# Designing a nanobody against a RelE family toxin

Where charged and nonpolar side chains share a helical surface, a binder must bury the nonpolar ones without stripping water from charges it cannot pair. Here that problem is posed by a RelE family toxin from Chitinophagaceae, or possibly one domain of it. Every structure, gain, loss and neutral effect below is a computational estimate.

Target sequence: MSYQVVFQSEAVIDTQTAFEWYEQQRSGLGYELIEEIEEALERLSRHPQHYSAPNQKYRKLRIKRFPYLIIFEIEDLKVIVIAVRRISQEPIH

Starting nanobody: QVQLVESGGALVQPGGSLRLSCAASGFTSTRLLMRWYRQAPGKEREWVAGMLLIDGTTSYEDSVKGRFTISRDDARNTVYLQMNSLKPEDTAVYYCNVRGRRNYWGQGTQVTVSS

Folding the sequences together gives this model.
Amino acid sequence: MSYQVVFQSEAVIDTQTAFEWYEQQRSGLGYELIEEIEEALERLSRHPQHYSAPNQKYRKLRIKRFPYLIIFEIEDLKVIVIAVRRISQEPIH
Amino acid sequence: QVQLVESGGALVQPGGSLRLSCAASGFTSTRLLMRWYRQAPGKEREWVAGMLLIDGTTSYEDSVKGRFTISRDDARNTVYLQMNSLKPEDTAVYYCNVRGRRNYWGQGTQVTVSS
């Protein structure tokens, strides 16, 4: 059984912004980022509950090779991607 | 299973135009990127253009910018490559590509630009 993956508008913008930034660093690097995101989404579509939800908040999954997290929630048979955020050392307020 | 079928390749004169199609089936909601590649005889396959499927953002290899336009029809699950101002160096087999756990390629469509 597979969950449908759905992006909220903020996550779409996050993904586009990250893609464009890496393409400015080196042609093709943004595509490598998207490939890692797709691989992560494949894992989420099959076993989204594998990733814990501390404090009953959104769940997180780290993307391979890149310092990004996919922030998501599960609703029925959907994985709702809330944000795609760069990993930061600063506290969240 | 993901299946990709390219079509629209033809023989055209320099300066001409051609529209390629990539019909896709078996896609899941996890696919974010569709790309066009081309391969000239004796050369490695090279990236030409890509589209980020979640918002339609496009990007192009420098030699085709302003001449090639990638677009899509979500209702038909099809991506297009409009090629204008074609040059002999655009001669190649054109492939569409989707990546996931592995690369999915179509069988390719031949574009020949010759007088």

Numbering is sequential along each chain and follows no antibody scheme. Each round edits the baseline, the best binder so far. The first baseline is the starting nanobody, which has no reliable modelled placement on the target.

## 1. T30S+L33F+S59N

The T30S+L33F+S59N variant is predicted to perform worse than the baseline. It trims one CDR1 side chain, enlarges another and puts an amide in CDR2. Neither design docks convincingly, so contacts cannot explain the decline.

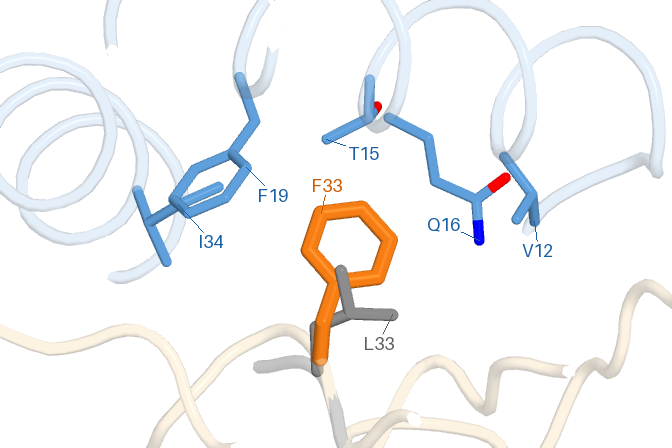
L33F near target Val12, Thr15, Gln16, Phe19 and Ile34, with the old binder overlaid on the new pose; close-ups show old side chains gray, new ones orange and target residues blue. Only one of the repeated predictions is pictured each time, with dashes for its possible hydrogen bonds; the text follows the consensus of the predictions, so the two can differ.

## 2. R31Y+R35Y

The modelled interface after R31Y+R35Y is plausibly less stable. Exchanging two CDR1 arginines for tyrosines removes positive charge, which may matter against a glutamate-rich target, but there is still no dependable pose to inspect.

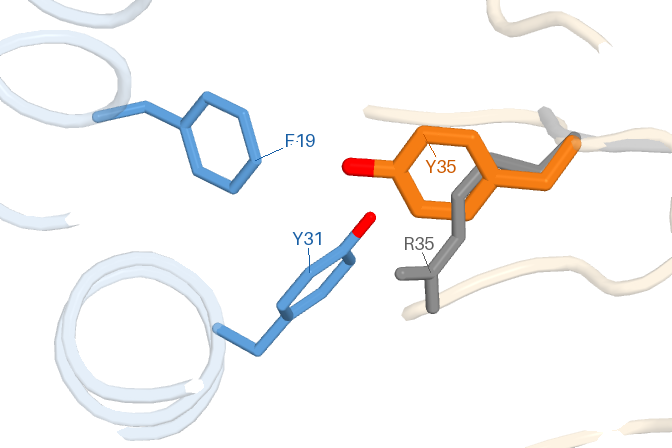
R35Y near target Phe19 and Tyr31, with the old binder overlaid on the new pose.

## 3. R31I+L33V

With R31I+L33V in place, the binder is predicted to underperform the baseline. Both CDR1 positions become branched and nonpolar. The placement stays unresolved, and the starting sequence stands.

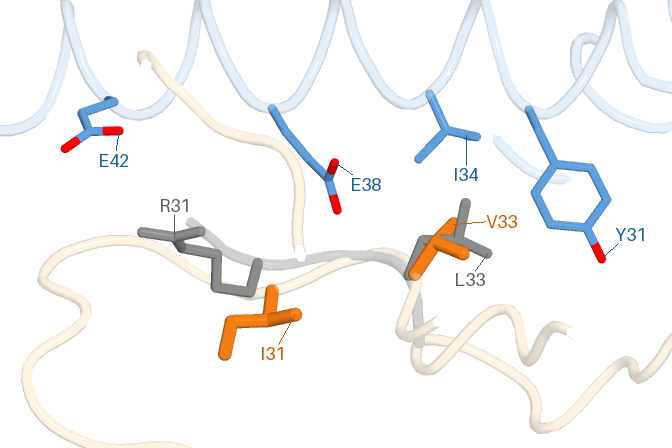
L33V and R31I near target Tyr31, Ile34, Glu38 and Glu42.

## 4. L33A+D55S+R101K

The L33A+D55S+R101K variant is predicted to perform better and becomes the baseline. A credible pose now emerges. Binder Ala33 rests against target Tyr31 and hydrogen-bonds through its backbone to target Glu38. In CDR2, Ser55 grazes target Gln16, while CDR3's Lys101 lies against target Glu42, close to the like charge of target Arg46.

A small residue at 33 may let CDR1 approach closely, and losing an aspartate may ease repulsion from the acidic surface, but no edit is isolated.

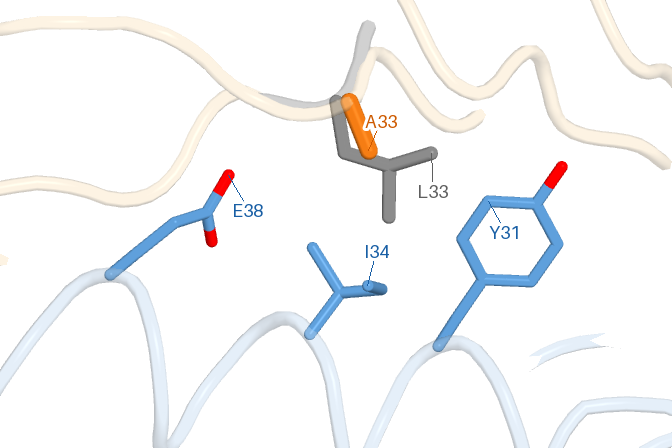
L33A beside target Tyr31, Ile34 and Glu38.

## 5. R35I+G50V

After R35I+G50V, the modelled interface is plausibly far less stable, and the binder loses its defined placement. Binder Arg35 forms a salt bridge with target Glu38, packs against target Tyr31 and hydrogen-bonds to its backbone. Isoleucine can supply neither polar interaction. Binder Gly50 also bonds to that tyrosine, through its own backbone, and valine may crowd the approach.

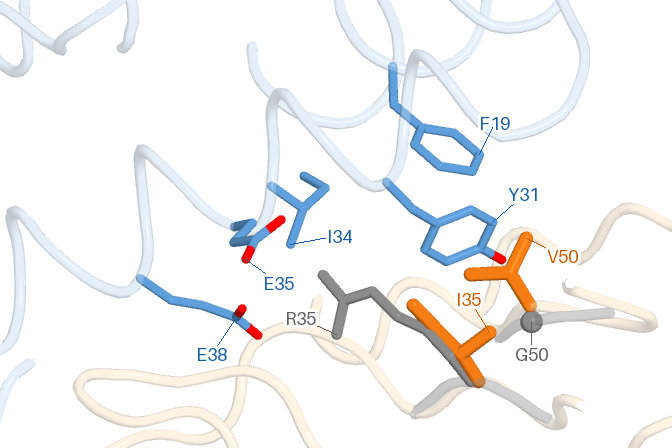
R35I and G50V, overlaid on the earlier pose, near target Phe19, Tyr31, Ile34, Glu35 and Glu38.

## 6. L52K+K101R

With L52K+K101R, the binder is expected to fall far short of the baseline, and no reliable pose remains. Binder Leu52 covers target Phe19 and Ile34, a nonpolar patch where lysine's charge would probably be costly to bury. K101R keeps the positive charge at a position near target Glu42 and Arg46, making it the less obvious cause.

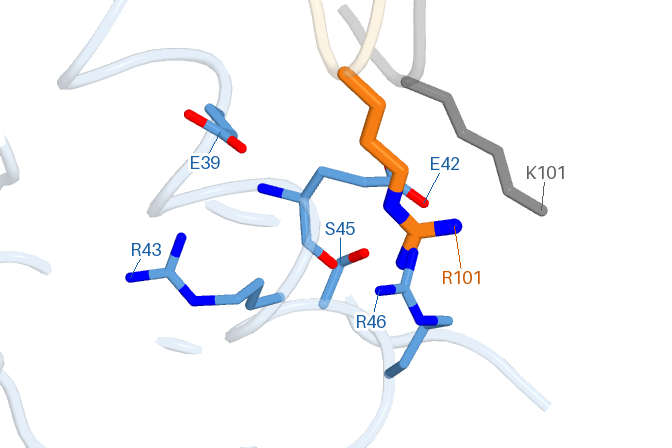
K101R, overlaid on the earlier pose, near target Glu39, Glu42, Arg43, Ser45 and Arg46.

## 7. S55T+S59E

The S55T+S59E variant is predicted to perform on par with the baseline, although in a different pose. Binder Thr55 packs against target Phe7, Val12 and Thr15, where serine only brushed Gln16. Binder Glu59 gives up serine's hydrogen bonds to target Glu23 and Tyr31 for one to Gln16, and sits near the like-charged Glu20. Gains and losses may cancel, and neither edit is kept.

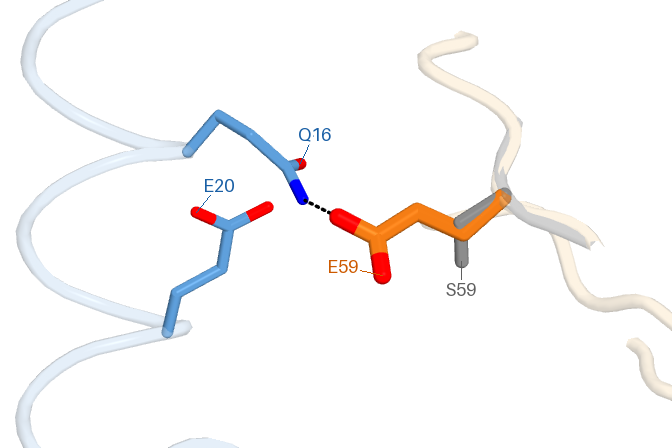
S59E near target Gln16 and Glu20, with the old binder overlaid on the new pose.

## 8. L32K+I54L+R99L

The computed interface after L32K+I54L+R99L is plausibly much less stable, with no trustworthy docking. Binder Leu32 nestles among target Phe7, Ile34, Ile37, Glu38 and Leu41, a largely nonpolar site that probably suits lysine poorly. The other edits reshape binder Ile54's contact with target Thr15 and remove binder Arg99's salt bridge to target Glu35, so the cause may be shared.

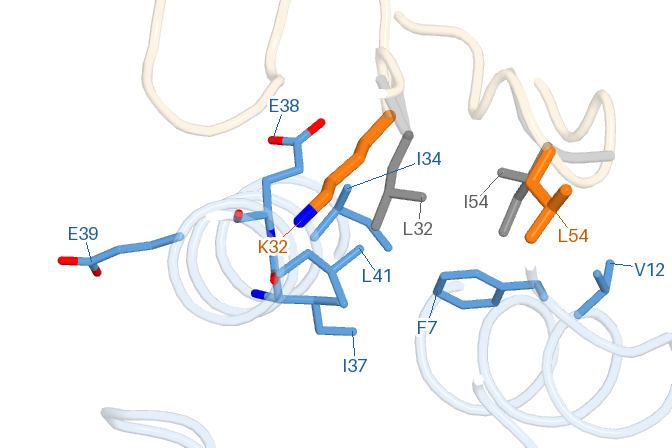
L32K and I54L, overlaid on the earlier pose, near target Phe7, Val12, Ile34, Ile37, Glu38 and Leu41.

## 9. L32F+R35K+T58S

With L32F+R35K+T58S, the binder is predicted to underperform the baseline. These substitutions are conservative, yet the pose becomes uncertain. Phenylalanine may fit poorly in binder Leu32's site, and lysine may not bridge target Glu38 and the Tyr31 backbone as arginine does. Binder Thr58 has only a marginal contact with target Tyr31 to lose.

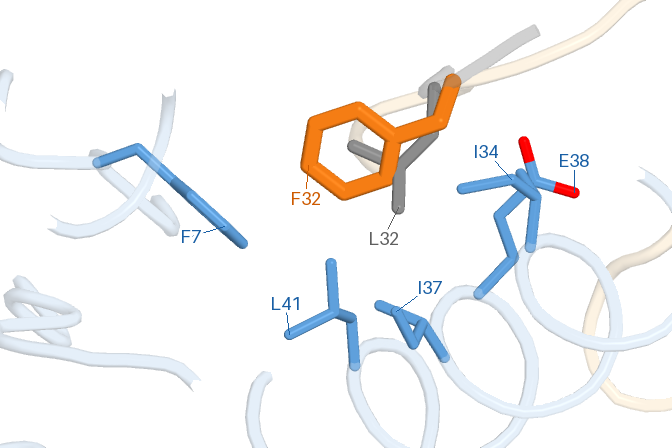
L32F among target Phe7, Ile34, Ile37, Glu38 and Leu41.

## 10. R99G+K101R

The R99G+K101R variant is predicted to outperform the baseline and replaces it. Binder Gly99 forgoes arginine's salt bridge to target Glu35 and only skims the acidic helix. The restored binder Arg101 bonds to that glutamate through its backbone, whereas lysine lay by target Glu42 and Arg46. Binder Thr30 gains packing against target Val5 and Glu42, with a hydrogen bond to the latter.

A more flexible CDR3 may let CDR1 settle better. K101R also appears in round 6, which points to L52K as the likelier problem there.

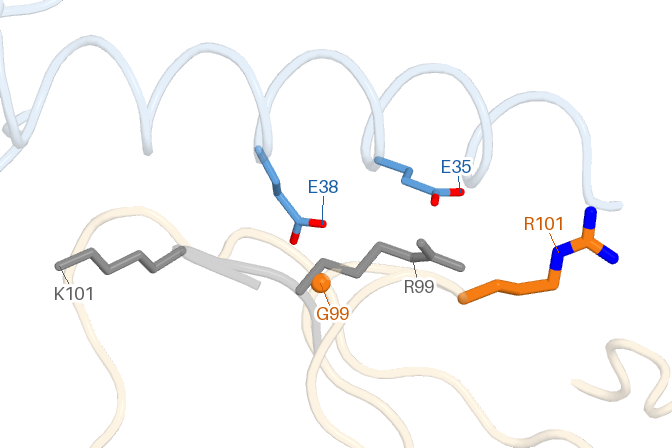
K101R and R99G near target Glu35 and Glu38, with the old binder overlaid on the new pose.

## 11. S29W+S55T+S59F

After S29W+S55T+S59F, the modelled interface is plausibly far less stable, and the pose shifts. Binder Trp29 packs against target Val5, Leu41 and Glu42 but lacks serine's hydrogen bond to the Val5 backbone. Binder Thr30 takes up bonding to that backbone while losing its Glu42 bond and some packing.

Binder Phe59 trades hydrogen bonds to target Glu23 and Tyr31 for contact with Phe19, while binder Thr55 keeps the bond to target Gln16. The aromatic packing seems not to repay the displaced interactions.

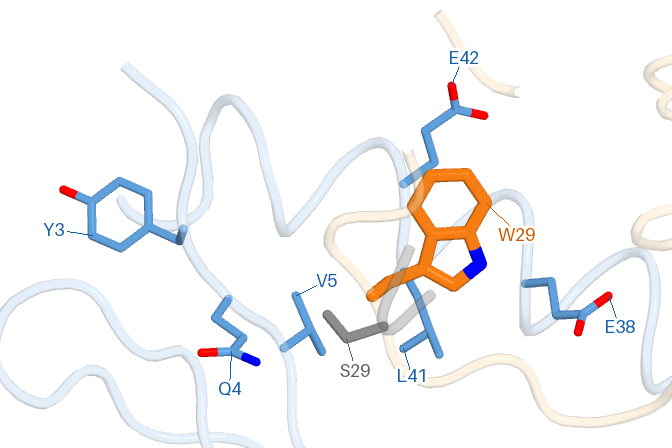
S29W near target Tyr3, Gln4, Val5, Glu38, Leu41 and Glu42.

## 12. T30D+L52Y+R102A

With T30D+L52Y+R102A, the binder is expected to underperform the baseline. Binder Asp30 loses threonine's packing and its hydrogen bond to target Glu42, perhaps through charge repulsion. Its neighbours Ser29 and Leu32 let go of target Val5 and Phe7, respectively.

Binder Tyr52 preserves leucine's packing and adds a backbone bond to target Tyr31, and position 102 touches the target only lightly with either side chain. The visible damage therefore centres on CDR1.

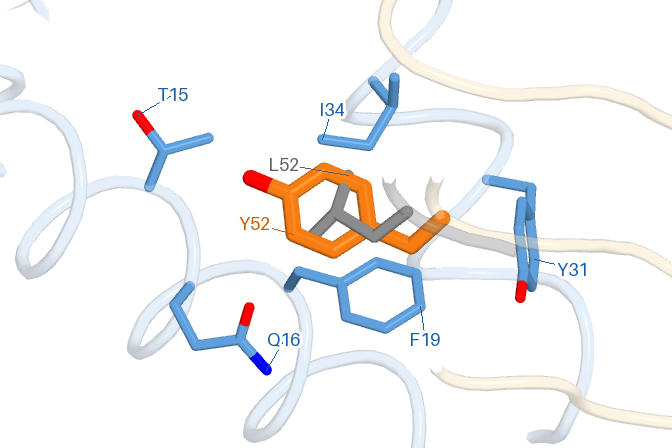
L52Y near target Thr15, Gln16, Phe19, Tyr31 and Ile34.

## 13. R31H+R35W+L52H

The R31H+R35W+L52H variant is predicted to perform far worse than the baseline and has no credible placement. Binder Arg31 and Arg35 form salt bridges with target Glu42 and Glu38, which mostly neutral histidine and uncharged tryptophan are unlikely to replace. Binder His52 also brings polarity to the position covering target Phe19 and Ile34.

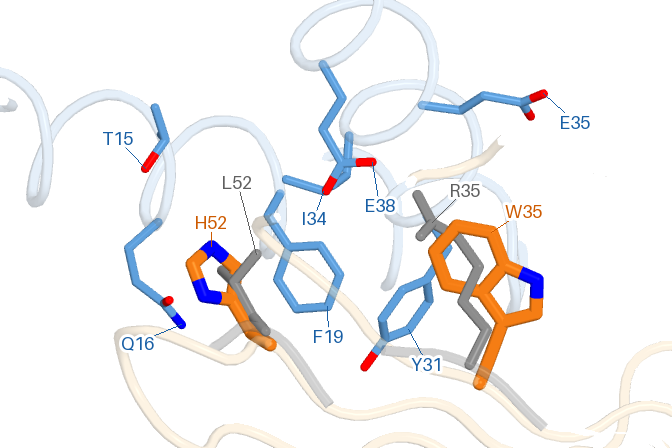
L52H and R35W near target Gln16, Phe19, Tyr31, Ile34, Glu35 and Glu38.

## 14. S29L+L52N+T57Q

The computed interface after S29L+L52N+T57Q is plausibly much less stable. Binder Leu29 leaves target Val5 for Glu42, and binder Thr30 and Leu32 lose target Glu42 and Phe7, respectively. Binder Asn52 bonds to target Gln16 and Tyr31 but no longer covers Ile34. Binder Gln57 stays against target Phe19 and swaps the Gln16 bond for a backbone bond to Tyr31. These new polar contacts apparently cannot offset the lost packing and looser CDR1.

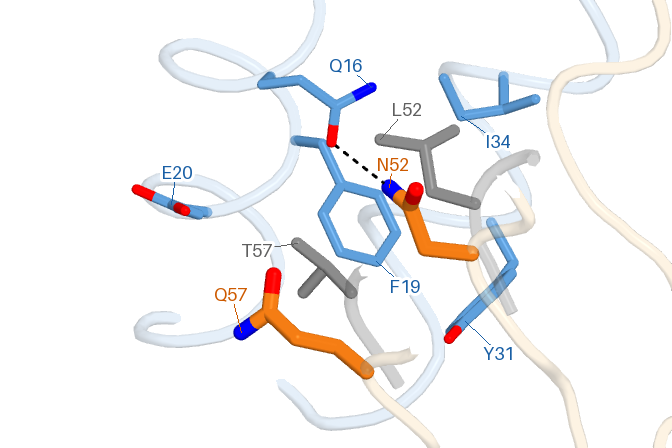
L52N and T57Q near target Gln16, Phe19, Glu20, Tyr31 and Ile34.

## 15. T57S+N103G

With T57S+N103G, the binder is predicted to outbind the baseline, and both edits are carried forward. Binder Ser57 keeps threonine's hydrogen bond to target Gln16 but no longer packs against Phe19. Binder Gly103 loses asparagine's bond to target Glu39. These losses do not explain the gain, though smaller residues may relax the loops.

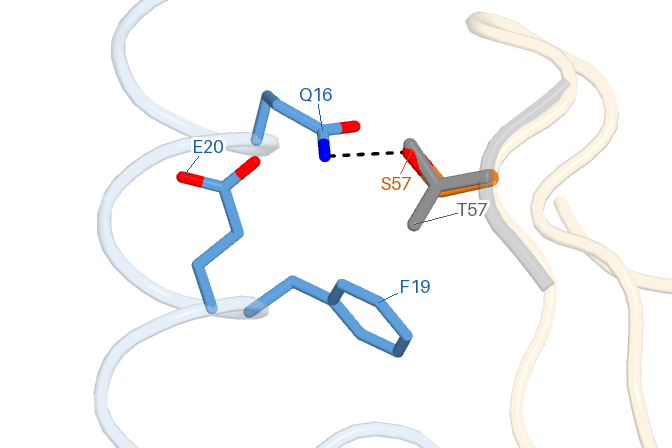
T57S near target Gln16, Phe19 and Glu20.

## 16. M34L+R102N

The M34L+R102N variant is predicted to match the baseline and is not adopted. Binder position 34 makes no lasting target contact with either residue. Binder Arg102, which now forms salt bridges with target Glu35 and Glu36, gives way to an asparagine that keeps the packing against Glu39 and hydrogen-bonds to it. Those bridges thus seem replaceable, perhaps because they are exposed to water.

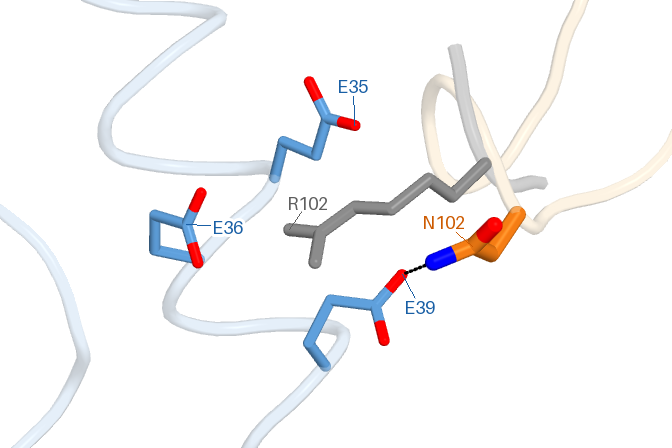
R102N near target Glu35, Glu36 and Glu39.

## 17. G50Q+S55H

After G50Q+S55H, the modelled interface is plausibly far less stable. Binder Gln50 packs against target Tyr31 in place of glycine's backbone bond, and binder His55 replaces serine's bond to target Gln16 with packing on Val12 and Gln16. The binder's framework Trp47 loses contact with target Ser27, and binder Arg102 loses its salt bridges. Added bulk may be prying the surfaces apart, as round 5 also suggests for position 50.

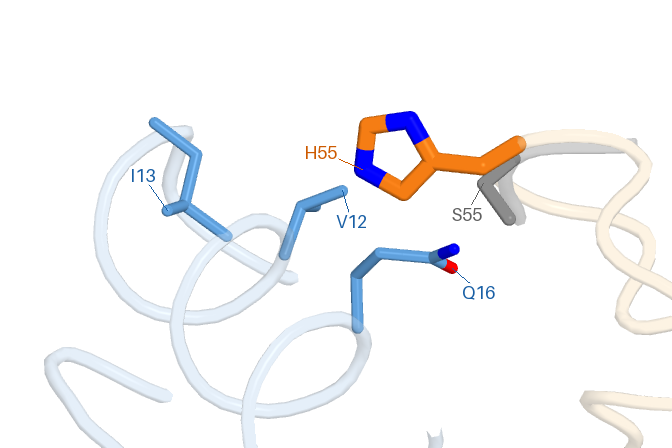
S55H near target Val12, Ile13 and Gln16.

## 18. R31M+G100F

With R31M+G100F, the binder is expected to underperform the baseline. Binder Met31 loses arginine's salt bridge and packing with target Glu42, and merely grazes Glu38. Binder Phe100 packs against target Glu35, which glycine only brushed, and binder Ile54 gains contact with target Phe7. The added packing seemingly fails to cover the lost charge pair.

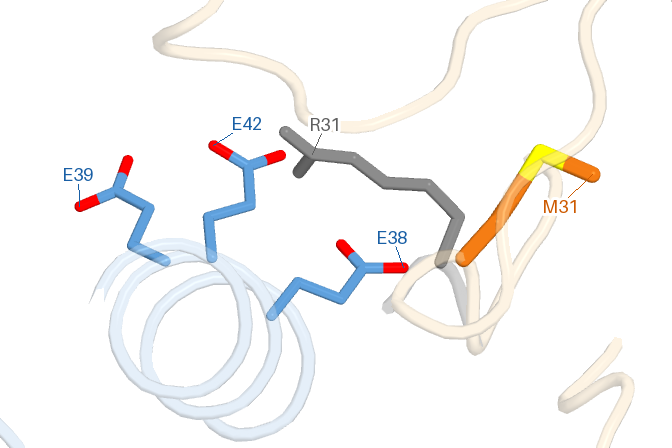
R31M near target Glu38, Glu39 and Glu42.

## What the target asks of a binder

The best design is the baseline from round 15, which differs from the start by L33A+D55S+T57S+R99G+N103G. It is predicted to bind far better than the starting nanobody, with moderate confidence in the modelled interface.

Final nanobody: QVQLVESGGALVQPGGSLRLSCAASGFTSTRLAMRWYRQAPGKEREWVAGMLLISGSTSYEDSVKGRFTISRDDARNTVYLQMNSLKPEDTAVYYCNVGGRRGYWGQGTQVTVSS

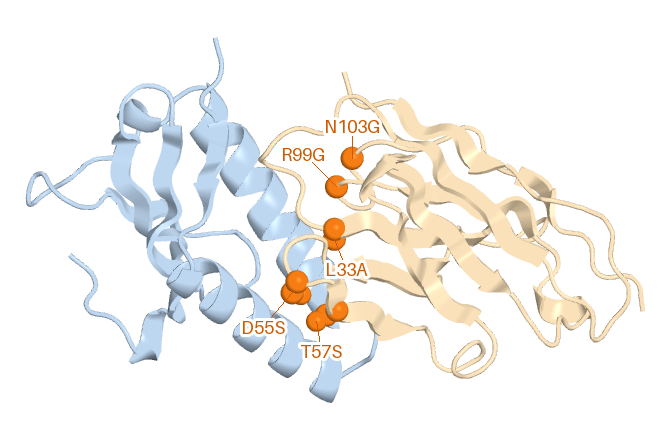
The final complex, with the target pale blue, the binder pale orange and side chains that differ from the start as orange spheres.

Because the edits come in groups, the preferences at single positions are inferences. The predictions favor aliphatic side chains on the target's nonpolar patches: binder Leu32 among Phe7, Ile34, Ile37 and Leu41, binder Leu52 over Phe19 and Ile34, and binder Ile54 against Val12 and Thr15. They favor arginines at binder positions 31 and 35, paired with target Glu42 and Glu38, while the CDR3 salt bridges look more expendable.

Around target Tyr31, the models favor small binder residues, Ala33 and Gly50, with framework Trp47 packing alongside. Small hydroxyl side chains suit the edges: binder Ser29 and Thr30 at target Val5 and Glu42, Ser55 and Ser57 at target Gln16, and Ser59 at target Glu23.

On these predictions, a binder should avoid charged or strongly polar residues at 32 and 52, bulk at 29, 33 and 50, an acid at 30, and replacement of either CDR1 arginine.